Researcher: The target is a BolA/IbaG family iron-sulfur metabolism protein from Gammaproteobacteria.

Target sequence: MDLAQLEAEMRSVLDAETVELQQDGNRLTVRVIAACFVGLNRVKRQQKVYAFLNDFIADGTLHAVSIKALAPEESI

Starting nanobody sequence: QVQLVESGGGLVQAGGSLRLSCAASGSTISDYDMGWYRQAPGKQRELVAVILVNGYPLYADSVEGRSTISSDNAKNTVYLQLSSLKPEDTAVYYCNAEKLPARLGGPPEEYWGQGTQVTVSS

Co-folded model of the target and the binder:
Amino acid sequence: MDLAQLEAEMRSVLDAETVELQQDGNRLTVRVIAACFVGLNRVKRQQKVYAFLNDFIADGTLHAVSIKALAPEESI
Amino acid sequence: QVQLVESGGGLVQAGGSLRLSCAASGSTISDYDMGWYRQAPGKQRELVAVILVNGYPLYADSVEGRSTISSDNAKNTVYLQLSSLKPEDTAVYYCNAEKLPARLGGPPEEYWGQGTQVTVSS
Repeated sequence: MDLAQLEAEMRSVLDAETVELQQDGNRLTVRVIAACFVGLNRVKRQQKVYAFLNDFIADGTLHAVSIKALAPEESI
Repeated sequence: QVQLVESGGGLVQAGGSLRLSCAASGSTISDYDMGWYRQAPGKQRELVAVILVNGYPLYADSVEGRSTISSDNAKNTVYLQLSSLKPEDTAVYYCNAEKLPARLGGPPEEYWGQGTQVTVSS
């Protein structure tokens, strides 16, 4: 799993102002700040982030994912 | 060209249970995030549950602990089991199939069923 490529893809597709990825073995922590999260509840935000990770979860590269998806006004 | 047909709605008393079904045709459900939404009169449509293409279920806070979403790929059908029903669960329930943008994805796709009415009486 290429973290730099994943970060760039998430930043581009989500038009995100912030994408921070930290991998520890088969665990991934994701922090994303993007306007597309405005008006979305927690589940819809998680769904959008999981869309980038489904293949890595399916092939066993990732076992656990922690997601913090914020609208820009929420990132104080 | 995915068609979604919901069924299983109806009138139930509070505390009761229902299982909603969403039969899909035109594509296999395993290619989509399959979701259930609901809309009460005068309110915005809200997500109830989604089962992701990787098989992982996510639930809205309002139904967590009293709902189960599942899929049967052989029947190309998604289910929503609702229990401990409350009058505030009264709504039209819609099935949704969604393919979101991803690093290797094709174009985004979204399809909706016509809905099934759930009415919970006190």

Modeller: All structures and changes in binding here come from computation, not from measurement.

Researcher: What does p.Leu100Lys, in the binder's CDR3, do in the first trial?

Modeller: It is predicted to be harmless but no improvement, so the starting design remains the parent sequence. Leu100 rests against target Gln47 and Lys48, whereas lysine only grazes target Asn54. Binder Arg103 gains a salt bridge to target Glu9, which may offset the lost packing.

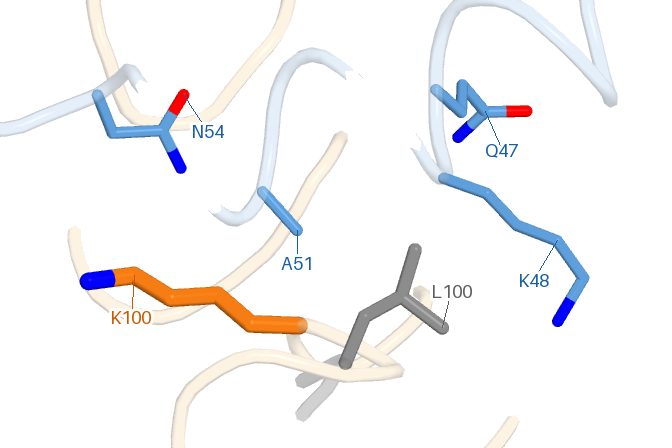
The p.Leu100Lys site, with the old side chain in gray, the new one in orange, and target Gln47, Lys48, Ala51 and Asn54 in blue. Each close-up shows one of several predicted models, with close polar atoms joined by dashes; a bond that most other predictions lack is treated as absent in the text.

Researcher: What about p.Val53Gln, in CDR2?

Modeller: Computed binding goes up sharply, and this becomes the parent sequence. Valine simply lies against target Asn54, while glutamine forms a hydrogen bond to it. An amide can both donate and accept hydrogen bonds, which probably suits this polar spot on the target's helix.

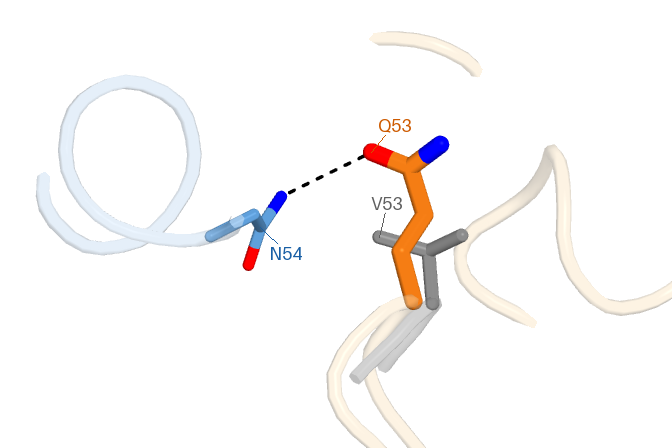
The p.Val53Gln site beside target Asn54.

Researcher: And p.Leu52Phe together with p.Leu58Phe, both in CDR2?

Modeller: The pair is predicted to be very harmful and is dropped. In the parent sequence, binder Leu52 touches target Tyr50, and binder Leu58 sits against target Val43, Gln46 and Tyr50. The variant has no reliably modelled binding position. The rings may be too bulky, but neither mutation can be blamed individually.

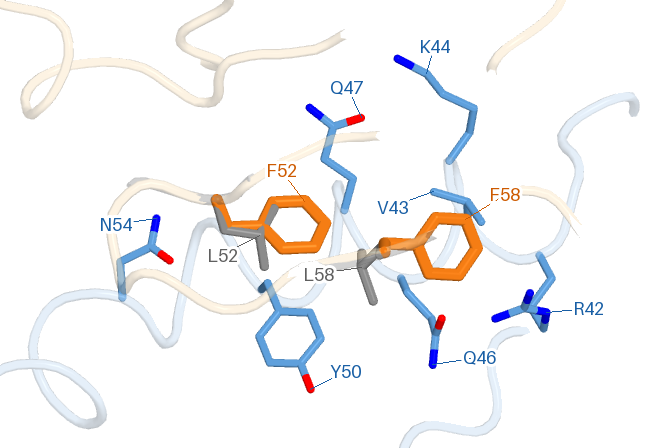
The p.Leu52Phe and p.Leu58Phe variant laid onto the earlier pose, near target Val43, Gln46, Gln47 and Tyr50.

Researcher: What happens with p.Leu58Ser alone?

Modeller: Computed binding goes down steeply, so leucine stays. Again the binder cannot be placed with confidence. Serine is small and polar, and presumably cannot replace leucine's nonpolar contact with target Val43, Gln46 and Tyr50.

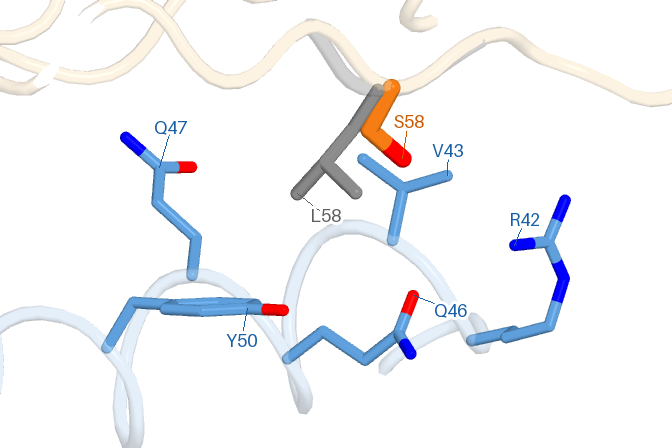
The p.Leu58Ser variant laid onto the earlier pose, near target Val43, Gln46 and Tyr50.

Researcher: How does p.Glu98Leu fare in CDR3?

Modeller: It is predicted to be harmless, though it is not carried forward. Glutamate makes a salt bridge with target Lys44 and a hydrogen bond to target Gln47, and leucine hardly reaches either. Binder Val50 replaces binder Asp33 in packing against Gln47, and binder Gln53 settles against target Asn54. Either those shifts compensate, or the polar bonds add little, as can happen when water competes for them.

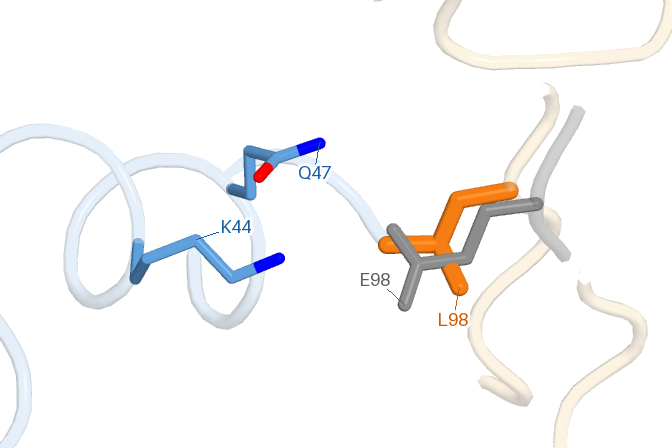
The p.Glu98Leu site with target Lys44 and Gln47.

Researcher: What does p.Asn54Val do in the binder's CDR2?

Modeller: This mutation is predicted to be helpful and joins the parent sequence. The binder's asparagine hydrogen-bonds to the target's own Asn54 and lies against it and target Ile57. Valine gives up the bond but keeps both packing contacts, and its nonpolar surface may suit Ile57 better. The shifts at binder Asp33, Val50 and Gln53 recur, but they accompany no gain in the previous trial.

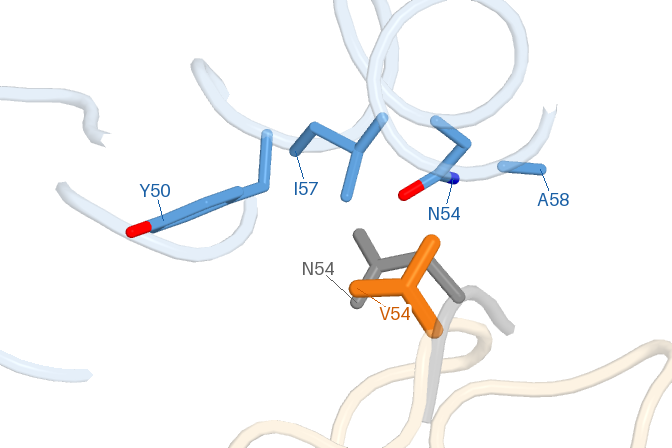
The binder's p.Asn54Val site with target Tyr50, Asn54, Ile57 and Ala58.

Researcher: And p.Tyr59Phe, further along CDR2?

Modeller: Computed binding goes down, and tyrosine is retained. Both residues hydrogen-bond to target Arg42 through the backbone, so the contacts do not explain why removing the hydroxyl matters.

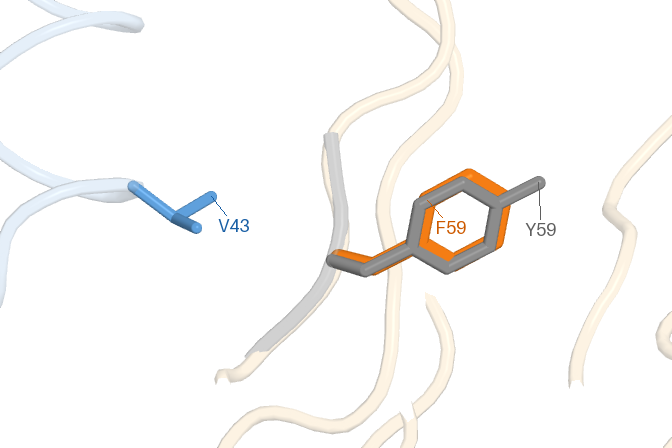
The p.Tyr59Phe site near target Val43.

Researcher: What comes of p.Leu104Ile, in CDR3?

Modeller: Computed binding is about level, and the parent sequence stands. Leucine meets target Ser12 and Val13, while isoleucine meets only Ser12. This part of the interface seems tolerant of a different shape.

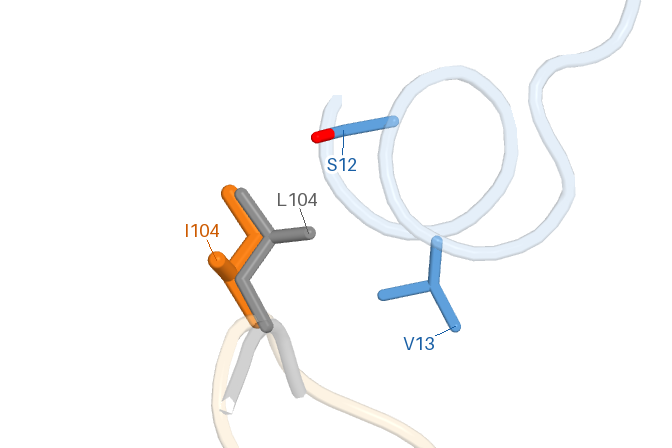
The p.Leu104Ile site with target Ser12 and Val13.

Researcher: What about p.Arg103His, next to it?

Modeller: That is predicted to be harmful and is not kept. Arginine forms a salt bridge with target Glu9, whereas the shorter, mostly neutral histidine only brushes target Glu9 and Val13. Losing positive charge near an acidic residue is a plausible cause, although binder Gln53 also loses its packing against target Asn54.

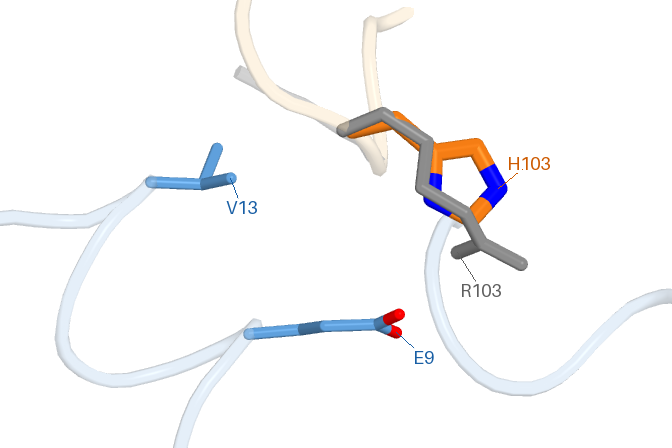
The p.Arg103His site with target Glu9 and Val13.

Researcher: Back in CDR2, how does p.Leu58Lys do?

Modeller: It is predicted to be very harmful, so it is set aside. Leucine lies against target Val43 and Gln46 in this parent sequence, and with lysine no dependable pose emerges. Taken with the serine trial, this suggests the site needs a hydrophobic side chain, and that a long one with a charged tip is no substitute.

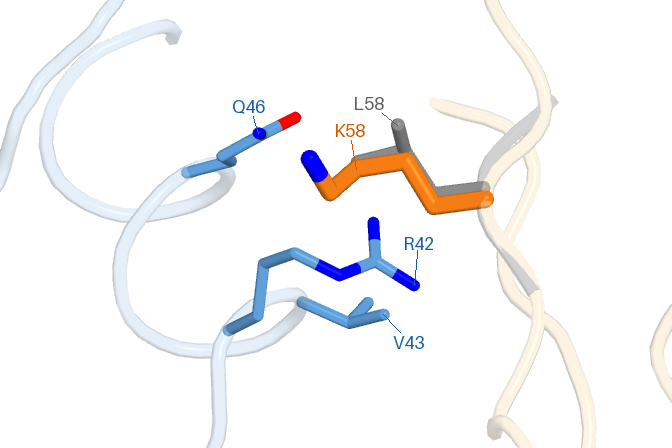
The p.Leu58Lys variant laid onto the earlier pose, near target Arg42, Val43 and Gln46.

Researcher: And p.Gln53His, in the same loop?

Modeller: Computed binding goes down a long way, so glutamine stays. Like glutamine, histidine touches and hydrogen-bonds to target Asn54. The losses lie elsewhere: binder Leu52, Val54 and Leu100 come away from target Gln47, Ile57 and Lys48, respectively. Perhaps the rigid ring can keep its bond only by shifting the surrounding interface.

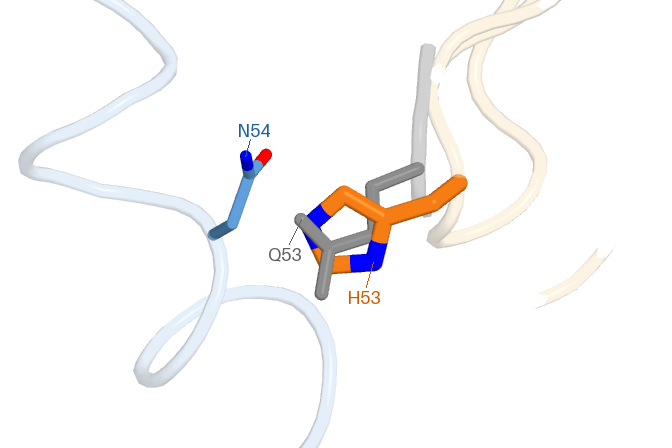
The p.Gln53His site beside target Asn54.

Researcher: What happens when p.Tyr56Ile in CDR2 is combined with p.Arg103Lys in CDR3?

Modeller: Computed binding goes up, and both mutations enter the parent sequence. Isoleucine lies against target Tyr50, as the binder's tyrosine does before it. Lysine keeps the positive charge but loses the salt bridge to target Glu9 and only skims target Val13. Binder Leu52 and Leu58 also lose touch with target Gln47 and Gln46, respectively. These contacts do not account for the gain, and neither mutation can take the credit alone.

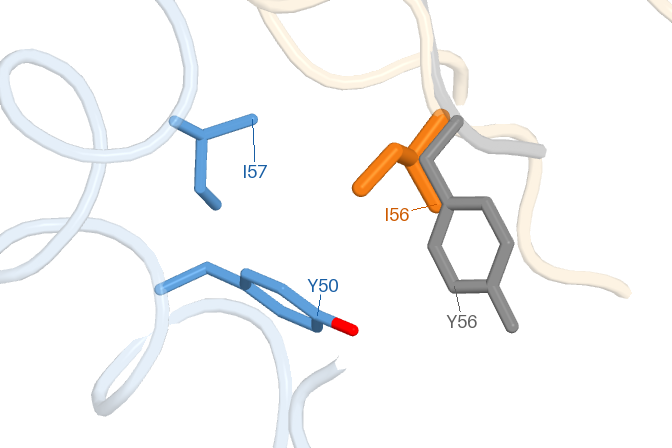
The p.Tyr56Ile site with target Tyr50 and Ile57.

Researcher: How about p.Leu52Asp with p.Val54Ile, both in CDR2?

Modeller: Together they are predicted to be very harmful, and neither is kept. Binder Leu52 normally meets target Tyr50, and binder Val54 meets target Asn54 and Ile57, but the variant's placement is too uncertain to give contacts. Burying a carboxylate against an aromatic ring could be costly, though the larger isoleucine may also contribute.

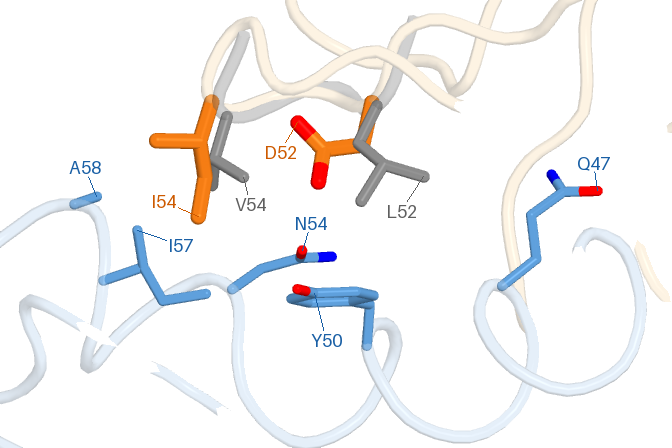
The p.Leu52Asp and p.Val54Ile variant laid onto the earlier pose, near target Tyr50, Asn54 and Ile57.

Researcher: And p.Leu52Thr by itself?

Modeller: Computed binding goes down, so leucine remains. The shorter, more polar threonine scarcely reaches target Tyr50, and binder Leu100 loses target Lys48. Binder Val50 gains contact with target Val43, and binder Leu58 with target Gln46 and Tyr50, but these apparently cannot replace Leu52's cover of the ring.

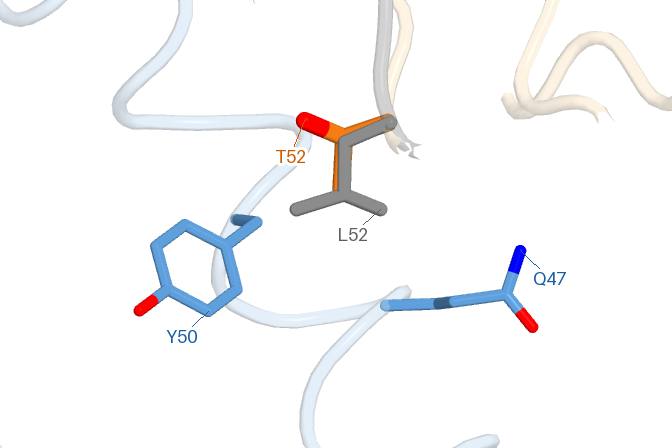
The p.Leu52Thr site with target Gln47 and Tyr50.

Researcher: What does p.Lys103Leu do in CDR3?

Modeller: It is predicted to be harmful, and lysine stays. Lysine has only a glancing contact with target Val13, while leucine rests against target Glu9, and binder Glu64 gains a salt bridge to target Arg42. Added contacts are thus no guarantee. As with histidine, I infer that positive charge near Glu9 is useful, even without a direct salt bridge.

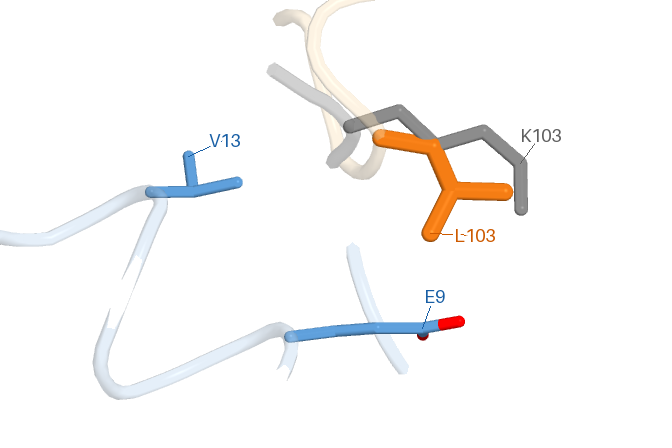
The p.Lys103Leu site with target Glu9 and Val13.

Researcher: What about the CDR2 pair p.Val54Leu and p.Tyr59Ser?

Modeller: Computed binding goes down sharply, and the pair is discarded. Leucine keeps valine's contacts with target Asn54 and Ile57 and adds target Ala58, while serine keeps the backbone bond to target Arg42. Binder Val50 gains target Val43, and binder Leu104 loses target Val13. The earlier phenylalanine trial at binder position 59 makes the loss of tyrosine a suspect, but the two effects cannot be separated.

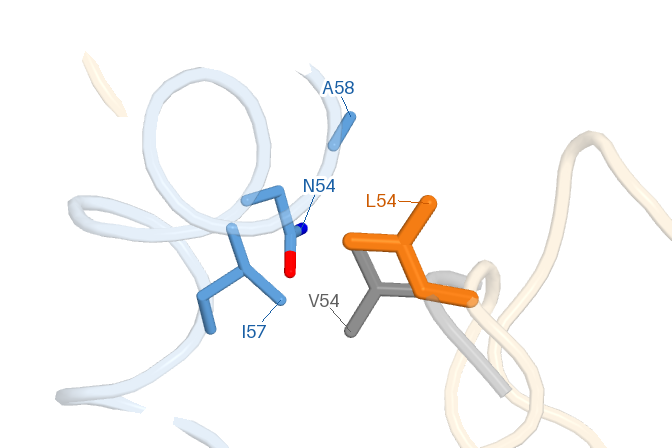
The p.Val54Leu site with target Asn54, Ile57 and Ala58.

Researcher: How does p.Val50Leu fare, at the start of CDR2?

Modeller: It is predicted to be very harmful, so valine is retained. Valine touches target Gln47, and leucine reaches target Val43 as well. However, binder Gln53 loses its hydrogen bond to target Asn54, and binder Leu104 leaves target Val13. The extra bulk may wedge the partners out of alignment.

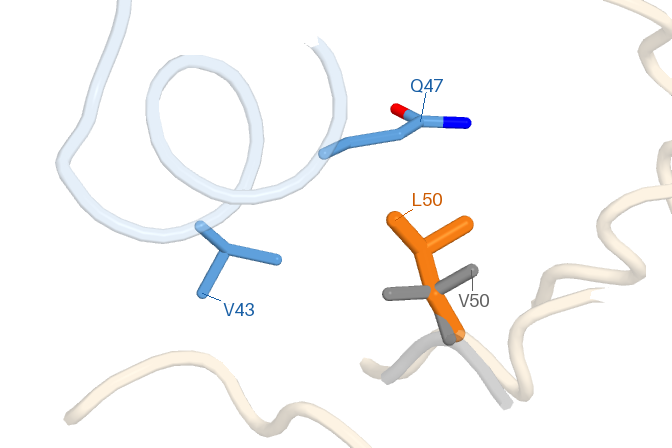
The p.Val50Leu site with target Val43 and Gln47.

Researcher: And p.Leu104Ala, in CDR3?

Modeller: This is predicted to be harmless, with no gain to carry forward. Alanine only grazes target Ser12 and Val13, where leucine sits closely, and binder Pro101 picks up contact with Val13. As the isoleucine trial suggests, leucine's exact fit here seems dispensable.

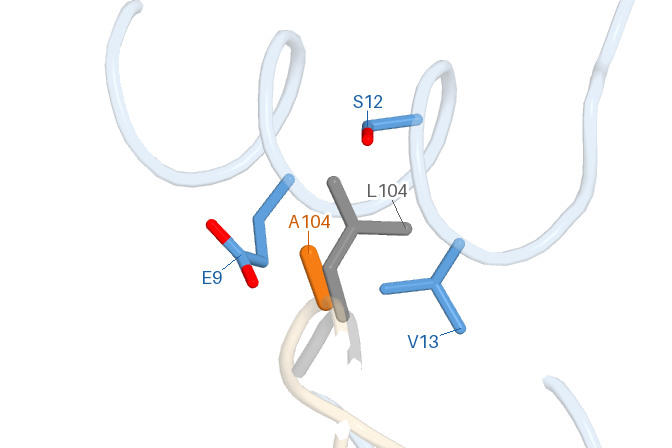
The p.Leu104Ala site with target Glu9, Ser12 and Val13.

Researcher: What comes of p.Ala102Asp, in the same loop?

Modeller: Computed binding is essentially unchanged, and the parent sequence stands. Alanine nestles against target Ala51 and Phe52, while aspartate only brushes them and target Val13. Binder Lys103 gains contact with target Glu9, and binder Leu47 and Leu104 lose target Lys44 and Val13, respectively. The loop may adjust enough to avoid burying the charge.

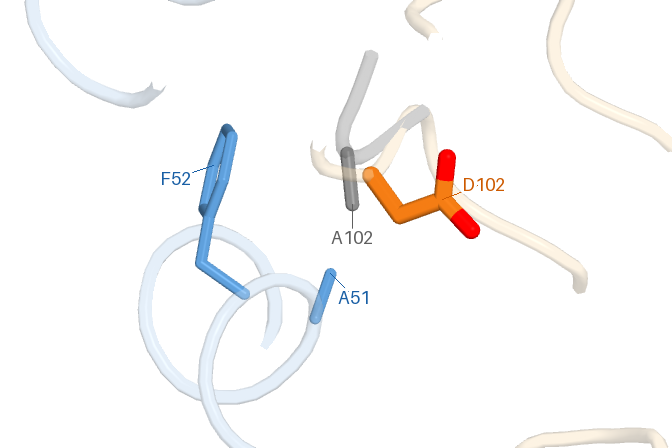
The p.Ala102Asp site with target Ala51 and Phe52.

Researcher: Which design is best overall?

Modeller: The one carrying p.Val53Gln, p.Asn54Val, p.Tyr56Ile and p.Arg103Lys. Its computed binding is far above that of the starting design, and its interface is predicted with confidence.

Final sequence: QVQLVESGGGLVQAGGSLRLSCAASGSTISDYDMGWYRQAPGKQRELVAVILQVGIPLYADSVEGRSTISSDNAKNTVYLQLSSLKPEDTAVYYCNAEKLPAKLGGPPEEYWGQGTQVTVSS

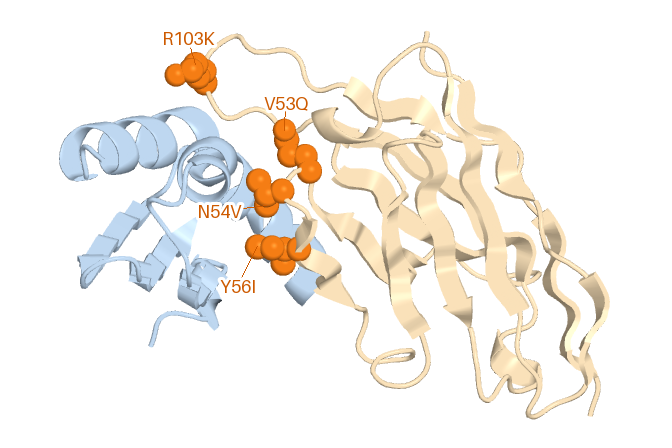
The whole final complex, with the target in pale blue, the binder in pale orange, and side chains that differ from the start as orange spheres.

Researcher: What does this target want from a binder?

Modeller: The predictions favor a closely fitted CDR2 along the target helix running from Arg42 to Ala58. On the binder, that means glutamine at 53 to hydrogen-bond with target Asn54, valine at 54 beside target Ile57, leucines at 52 and 58 against target Tyr50 and Val43, and a compact valine at 50. They also favor tyrosine at binder position 59, for unclear reasons, and a positive side chain at 103. Isoleucine at 56 is supported only in company with lysine at 103.

Binder Asp33, Tyr37 and Asp61 make polar bonds to target Gln47, Lys44 and Arg42, respectively, and binder Leu47 adds packing, but no trial tests them. Binder positions 98, 100, 102 and 104 tolerate the substitutions tried. The predictions argue against polar or charged replacements for the binder's leucines at 52 and 58, phenylalanine at both together, extra bulk at 50, histidine at 53, and a neutral residue at 103.